The target is GMP synthase from Bacilli.

Target sequence: MKMNVLQHSIHEGIGLIGEWAENNGYEVNVYQAANNNVKLPEVIDTDMLVVLGGPMSVNDDEEWIVKERELIRGMLMAHKSYLGICFGAQQLSKTLGGDVSSCPKEVGWGEVKRLSNIIPGVPEKLDVLHWHGEQFRLPTEATPLFSSPLVENQGFIINENAIGLQFHLEMNEAGVREVVENDSKFIKGNKLKQSAADILKHKIPEMNKQALFAMLDYIKD

Starting minibinder sequence: MPNLDAPVIVFFANGDTQEMTLRKVVALGAQGFERQLRRNPTAPYPPGVRRARDVETGEEYEITLRLHPTAESLSYTIEINGELIVSREVER

The predicted pose of the binder on its target:
Amino acid sequence: MKMNVLQHSIHEGIGLIGEWAENNGYEVNVYQAANNNVKLPEVIDTDMLVVLGGPMSVNDDEEWIVKERELIRGMLMAHKSYLGICFGAQQLSKTLGGDVSSCPKEVGWGEVKRLSNIIPGVPEKLDVLHWHGEQFRLPTEATPLFSSPLVENQGFIINENAIGLQFHLEMNEAGVREVVENDSKFIKGNKLKQSAADILKHKIPEMNKQALFAMLDYIKD
Amino acid sequence: MPNLDAPVIVFFANGDTQEMTLRKVVALGAQGFERQLRRNPTAPYPPGVRRARDVETGEEYEITLRLHPTAESLSYTIEINGELIVSREVER
């Protein structure tokens, strides 16, 4: 089984997804996809596609962003497993005709509520890491999975095999430190009103790993 | 028989297009249909329809996937403009 991972920043890696992949017999291949010269994997060579976050907007005028959506579309046509995080969730929505636009900036730890019980093992509430200033509209085909008070659409699933999450469950403590240290200016003006120190002091809830793994278990072949 | 190696523009519901060979459209459709059947073999599957246009000639294609259950077996077909391209028996 092959998990191909599209990474857009050296500071936003696969995190806990890598642990799940190892435990489930997936060979992980990481592609530095924010580059017009990188050859993306083919659908036939991909059992699960993971598209991570990044500092760009899906609305930026870059060829690689469009090429990435072409791969995502092929995965959807083949009904293969997909997990998109932040930027990757927005790419999934946009591939299916959703829109991506500005929202109240959320940076730090905040609660999301489950909107559907379709995925076993996902609790009704999660305390998750937010790091975004854009939101997606749900594609017509989507089942909504999560919401927050400030941003209605926080997660969705398509065809029981493709999940988009606006928030982060994949980051371990090192990952949280990495994003805080390398994008600290983004914290300013966020609506959760958390400082870098507040974010770093917060313990990562153990339920977040369990929820992430439950979602990966649900979409895997 | 359509030329399966022909480059085509595939049309999606959101108005996007994507260039690929007609062979790739058929292969992705077949793979997707077989994966859905493995996950949920008893669900109803209406015909799947995809539209494409030949890049050079402008010829329009309608690619249709249909499930054909019988008392003994399960099979599916893929047709392009009504011409049979794939006929495959699905392992249960």

All structures and binding outcomes described here are predicted by computation rather than measured.

## Step 1: N40R

Problem: The binder's loop residue Asn40 has no lasting contact with the target. Might the N40R variant be expected to bind more poorly?

Solution: Yes, poorer binding is expected, so the starting design remains the incumbent, the best so far. Arg40 forms a salt bridge with target Glu160, but this may not repay the cost of immobilising a long side chain.

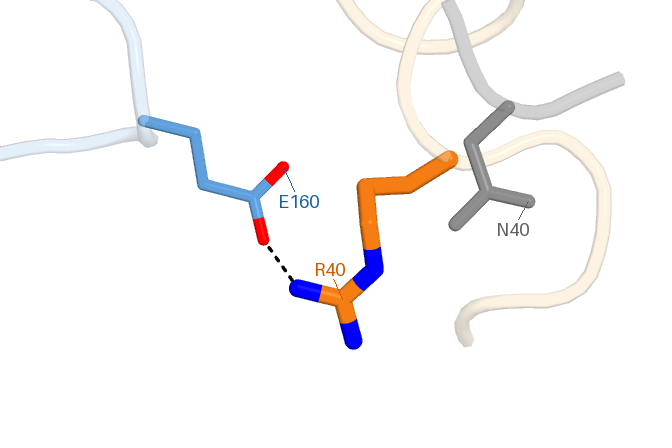
N40R beside target Glu160, with the old side chain gray, the new one orange and the target blue. The close-ups each come from a single predicted structure, whose polar contacts are dashed; the text goes by what most predictions agree on, which may be fewer bonds.

## Step 2: N14V/Q31G/R50A

Problem: The binder's loop residue Asn14 hydrogen-bonds to the backbone of target Thr95 and rests against Leu96 and Gly97. Its helix residue Gln31 grazes target Ala78 and Lys80, and its strand residue Arg50 leans on target Met77. Is complex formation favoured or disfavoured by N14V/Q31G/R50A?

Solution: Strongly disfavoured, by prediction, and the incumbent stays. No reliable binding arrangement emerges. Valine lacks a hydrogen-bonding side chain, glycine can loosen a helix and alanine has little reach, so any of them could contribute.

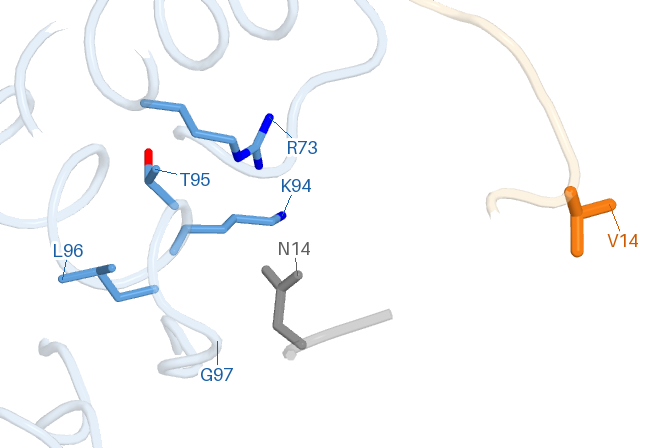
N14V overlaid on the earlier pose, near target Thr95, Leu96 and Gly97.

## Step 3: F12M/L28V/R35Q

Problem: Phe12, on the binder's first strand, lies against target Arg73 and Met77. On the binder's helix, Leu28 meets target Val43 and Met77, while Arg35 touches target Lys80, hydrogen-bonds to the His79 backbone and forms a salt bridge with Asp221. Does F12M/L28V/R35Q make a better or a worse binder?

Solution: A far worse binder is predicted, and the replacements are dropped. The variant cannot be placed with confidence, perhaps because it covers the hydrophobic patch around target Met77 less well.

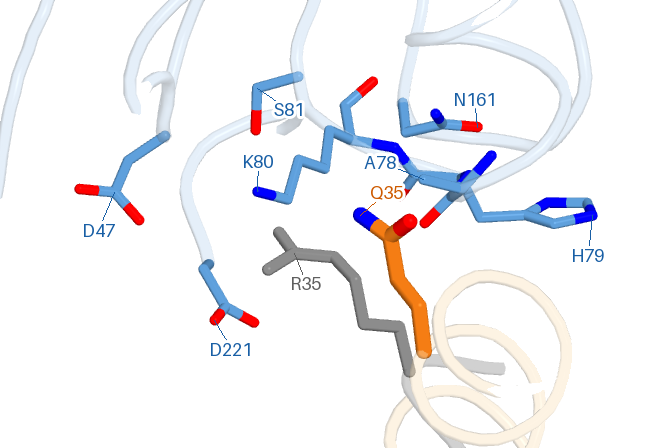
R35Q overlaid on the earlier pose, near target His79, Lys80 and Asp221.

## Step 4: Q31M

Problem: Gln31, on the binder's helix, only brushes target Ala78 and Lys80. Might Q31M be expected to weaken binding?

Solution: No; the variant is predicted to bind better and becomes the incumbent. Met31 settles against target Ala78, although binder Met20 loses contact with target Met77. A flexible nonpolar side chain probably suits alanine's methyl group better than a polar amide does.

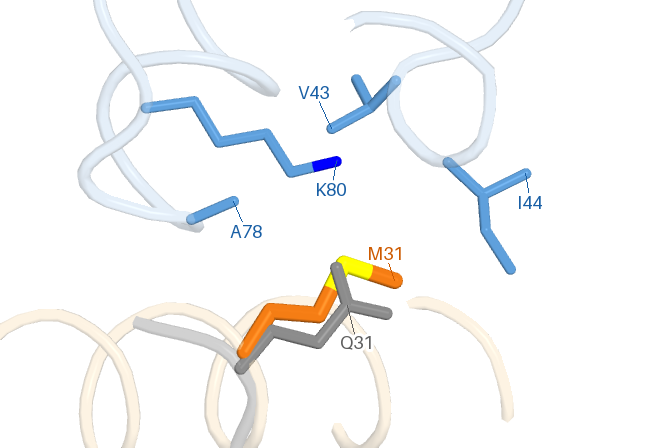
Q31M with target Val43, Ile44, Ala78 and Lys80.

## Step 5: F12Y/N14S/Q36N

Problem: Binder Phe12 covers target Arg73 and Met77, binder Asn14 bonds to the target's Thr95 backbone, and Gln36 on the binder's helix hydrogen-bonds to target His79. Does F12Y/N14S/Q36N favour or disfavour complex formation?

Solution: Formation is predicted to be heavily disfavoured, so the incumbent stands. In the binder, Tyr12 keeps both contacts, but Ser14 and Asn36 lose their hydrogen bonds, as does Gln18 with target Arg73. The shorter side chains probably fall out of reach. New links from binder Asp16 and Asn40 to target Arg69 and Glu160, respectively, do not compensate.

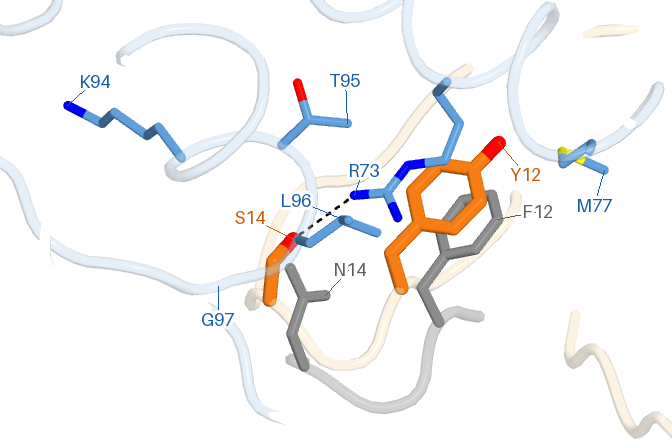
N14S and F12Y with target Arg73, Met77 and Thr95.

## Step 6: A27Q/F33A/R35Q

Problem: On the binder's helix, Ala27 and Phe33 make no steady target contact, while Arg35 touches target His79 and pairs with Asp221. Would you judge the A27Q/F33A/R35Q variant a better or a worse binder?

Solution: A better binder, as modelled, and all three replacements carry forward. Gln35 still touches target His79 but gives up the salt bridge, and Gln27 and Ala33 stay out of contact. Binder Met31 gains target Val43, while binder Arg39 loses a bond to the target's Tyr218 backbone. The salt bridge appears dispensable, but no single replacement can be credited.

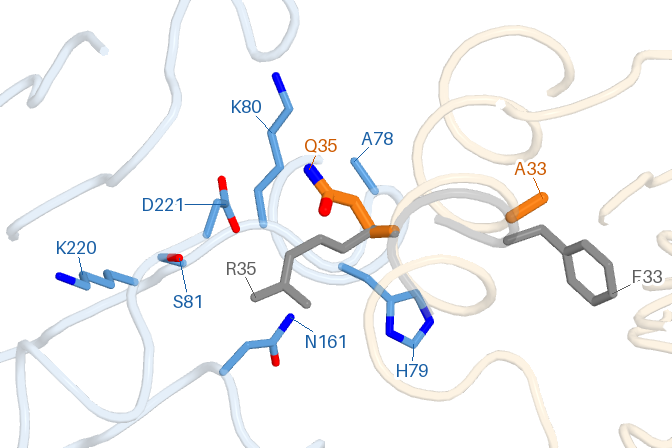
R35Q and F33A with target His79, Lys80 and Asp221.

## Step 7: Q18K/M20V/R39D

Problem: On the binder's second strand, Gln18 touches target Glu70 and hydrogen-bonds to Arg73, while Met20 has no steady partner. Arg39, on the binder's helix, bonds to the target's Ile219 backbone. Might Q18K/M20V/R39D be expected to impair binding?

Solution: Yes, much poorer binding is expected, and the incumbent is kept. No dependable pose is found. Lys18 may repel target Arg73, and Asp39 cannot donate a hydrogen bond to a backbone carbonyl.

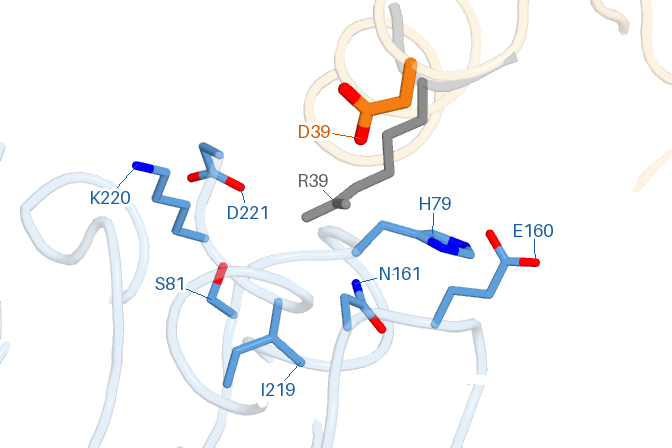
R39D overlaid on the earlier pose, near target Glu160, Ile219 and Asp221.

## Step 8: Q18V

Problem: Binder Gln18 lies against target Glu70 and hydrogen-bonds to target Arg73. Is complex formation favoured or disfavoured by Q18V?

Solution: Greatly disfavoured in the prediction, so glutamine stays. Val18 scarcely reaches either partner. Binder Met20 regains target Met77, but binder Met31 loses target Val43. This lone replacement suggests that glutamine's length and polar tip matter here.

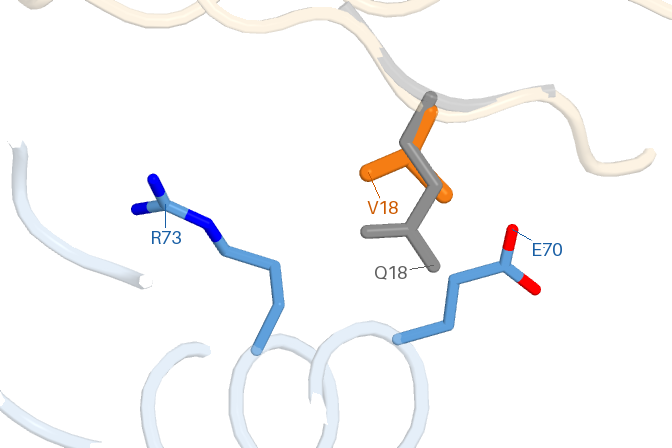
Q18V with target Glu70 and Arg73.

## Step 9: F12L/Q18E/R39K

Problem: Binder Phe12 contacts target Arg73 and Met77, binder Gln18 meets target Glu70 and Arg73, and binder Arg39 bonds to the target's Ile219 backbone. Does F12L/Q18E/R39K yield a better or a worse binder?

Solution: A much worse one is predicted, leaving the incumbent in place. Leu12 loses target Met77, Glu18 sits near the like-charged target Glu70, and Lys39 switches to the target's Glu160 backbone. Binder Asp16 also loses its salt bridge to target Arg73, and binder Met31 leaves target Val43. Repulsion and thinner packing plausibly both contribute.

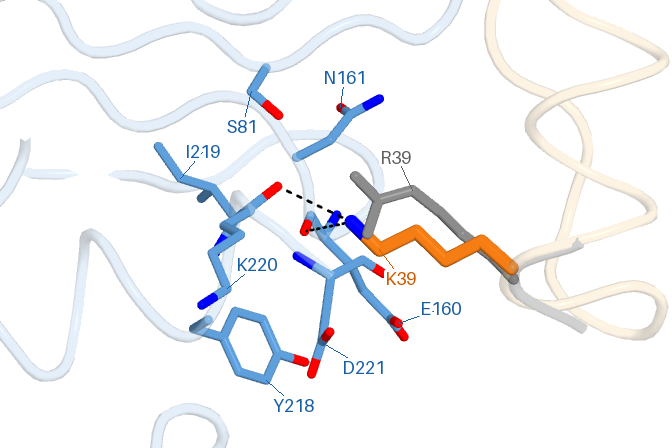
R39K with target Glu160, Ile219 and Lys220.

## Step 10: D16F/G32I/Q36H

Problem: Asp16, on the binder's second strand, forms a salt bridge with target Arg73. On the binder's helix, Gly32 skims target Met77, Ala78 and His79, and Gln36 touches that same histidine. Might the D16F/G32I/Q36H variant be expected to bind more poorly?

Solution: Yes, it is expected to bind far more poorly and is set aside. Its placement is uncertain. Phenylalanine cannot form the salt bridge, and isoleucine may collide with the target where glycine allows a close approach.

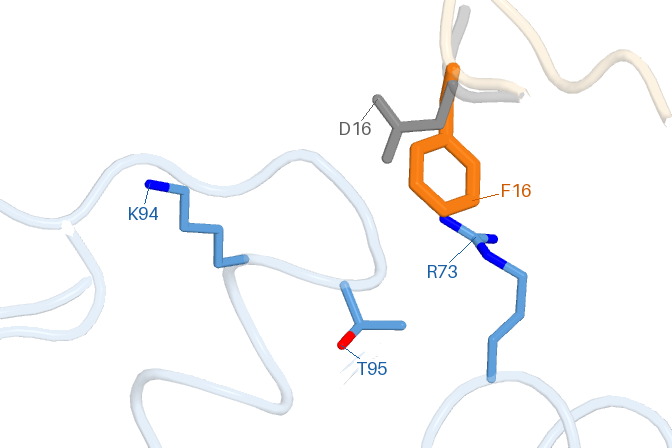
D16F overlaid on the earlier pose, near target Arg73, Lys94 and Thr95.

## Step 11: D16Q/G32V/R39H

Problem: Binder Asp16 pairs with target Arg73, binder Gly32 lies close to target Ala78, and binder Arg39 reaches the target's Ile219 backbone. Does D16Q/G32V/R39H favour or disfavour the complex?

Solution: The complex is computed to be sharply disfavoured, and the incumbent holds. Without a trustworthy pose, the reasons are tentative: a lost charge at binder position 16, crowding at 32 or reduced reach at 39.

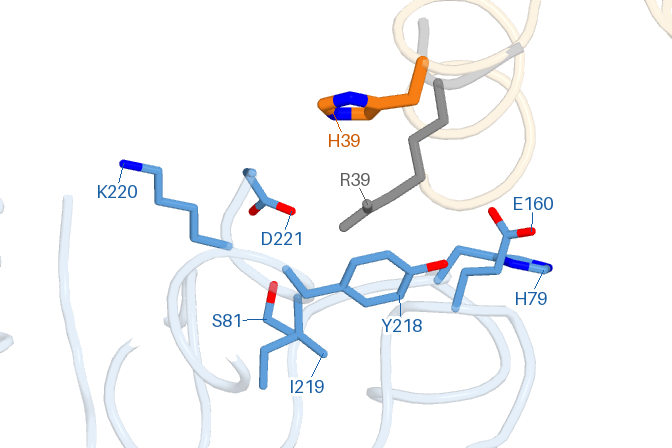
R39H overlaid on the earlier pose, near target Glu160, Ile219 and Lys220.

## Step 12: F12L

Problem: The ring of binder Phe12 rests on target Arg73 and Met77. Could you assess whether F12L alone makes a better or a worse binder?

Solution: A far worse binder, by prediction, so phenylalanine remains. No convincing complex emerges. Leucine is also hydrophobic, which suggests that the ring's size and flat face are what suit this site.

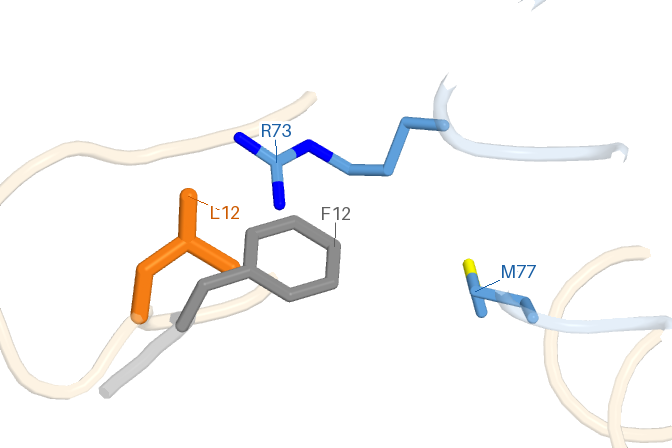
F12L overlaid on the earlier pose, near target Arg73 and Met77.

## Step 13: F12Y/Q18N/L28F

Problem: Binder Phe12 and Gln18 both engage target Arg73, while binder Leu28 nestles against target Val43, Gly74 and Met77. Might F12Y/Q18N/L28F be expected to weaken binding?

Solution: Yes, a large loss is expected, and the incumbent is unchanged. The variant has no well-defined pose. Asn18 may be too short or Phe28 too bulky, and the effect of tyrosine's hydroxyl cannot be separated from theirs.

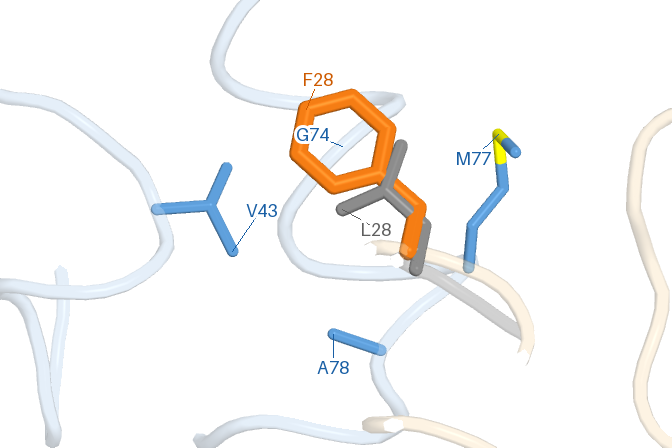
L28F with target Val43, Gly74, Met77 and Ala78.

## Step 14: A13D/K24Y/L67M

Problem: Lys24, on the binder's helix, forms a salt bridge with target Glu42. The binder's loop residue Ala13 and strand residue Leu67 have no lasting target contact. Is complex formation favoured or disfavoured by A13D/K24Y/L67M?

Solution: Favoured, as predicted here, and the variant becomes the incumbent. Tyr24 gives up the salt bridge and just brushes target Val43, while Asp13 and Met67 stay out of contact. Binder Met20 returns to target Met77, and binder Asn40 hydrogen-bonds to target Glu160. The benefit may be indirect, since the replaced residues' own contacts do not explain it.

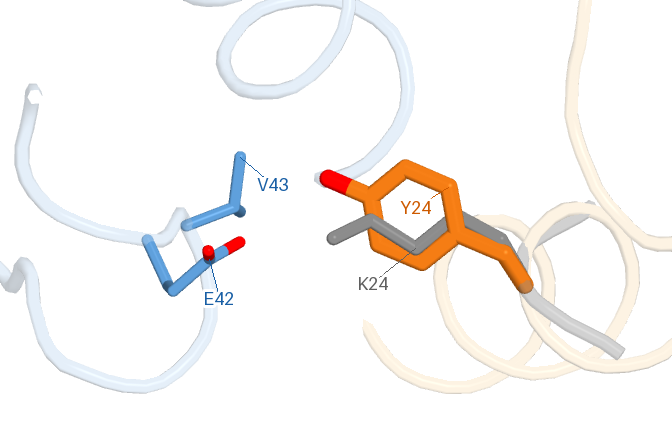
K24Y with target Glu42 and Val43.

## Step 15: Q18M/Q35E/R50K

Problem: Binder Gln18 hydrogen-bonds to target Arg73, binder Gln35 touches target His79, and binder Arg50 leans on target Met77. Does Q18M/Q35E/R50K give a better or a worse binder?

Solution: A much worse binder is predicted, and the incumbent is retained. Met18 touches target Glu70 and Arg73 without a hydrogen bond, Glu35 keeps target His79, and Lys50 loses contact. Binder Met20 and Met31 lose target Met77 and Val43, respectively, and binder Gln36 loses its bond to target His79. These losses probably add up.

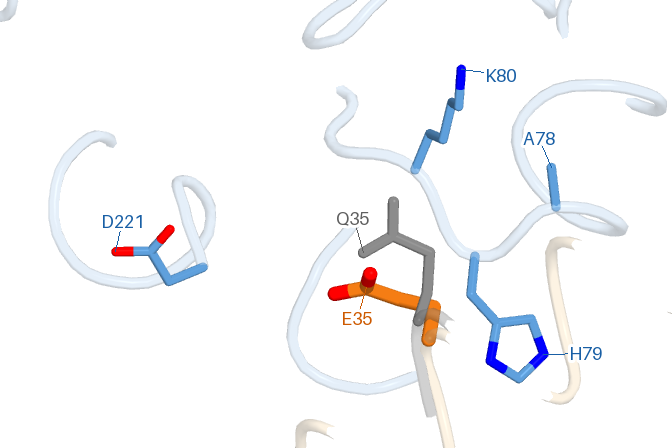
Q35E with target Ala78, His79, Lys80 and Asp221.

## What this target wants

The best design comes from step 14, carries A13D/K24Y/A27Q/Q31M/F33A/R35Q/L67M, and is predicted to bind far better than the start.

Final sequence: MPNLDAPVIVFFDNGDTQEMTLRYVVQLGAMGAEQQLRRNPTAPYPPGVRRARDVETGEEYEITLRMHPTAESLSYTIEINGELIVSREVER

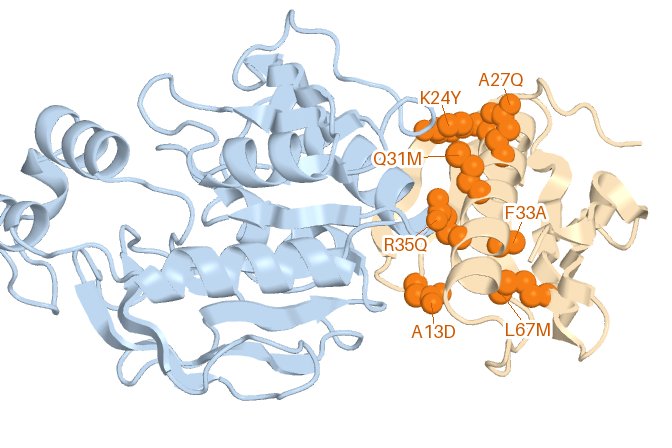
The final complex, with the target pale blue, the binder pale orange and side chains that differ from the start as orange spheres.

The predictions favour nonpolar cover over target Val43, Met77 and Ala78, supplied by binder Phe12, Met20, Leu28 and Met31, with Arg50 alongside. At target Arg73 they favour an acid at binder position 16 and a long, neutral amide at 18. Single replacements give the firmest support to binder Phe12, Gln18 and Met31.

Around this patch, the predictions favour hydrogen bonds: binder Asn14 to the target's Thr95 backbone, binder Gln36 to target His79, binder Asn40 to target Glu160, and binder Arg39 to the target backbone at Glu160, Ile219 and Lys220. Salt bridges to target Glu42 and Asp221 appear optional.

In the binder, the predictions argue against leucine at 12, valine at 18 and arginine at 40. Bulk at 32, charge at 18 and shorter side chains at 14, 36 or 39 also look risky, though each appears only alongside other replacements.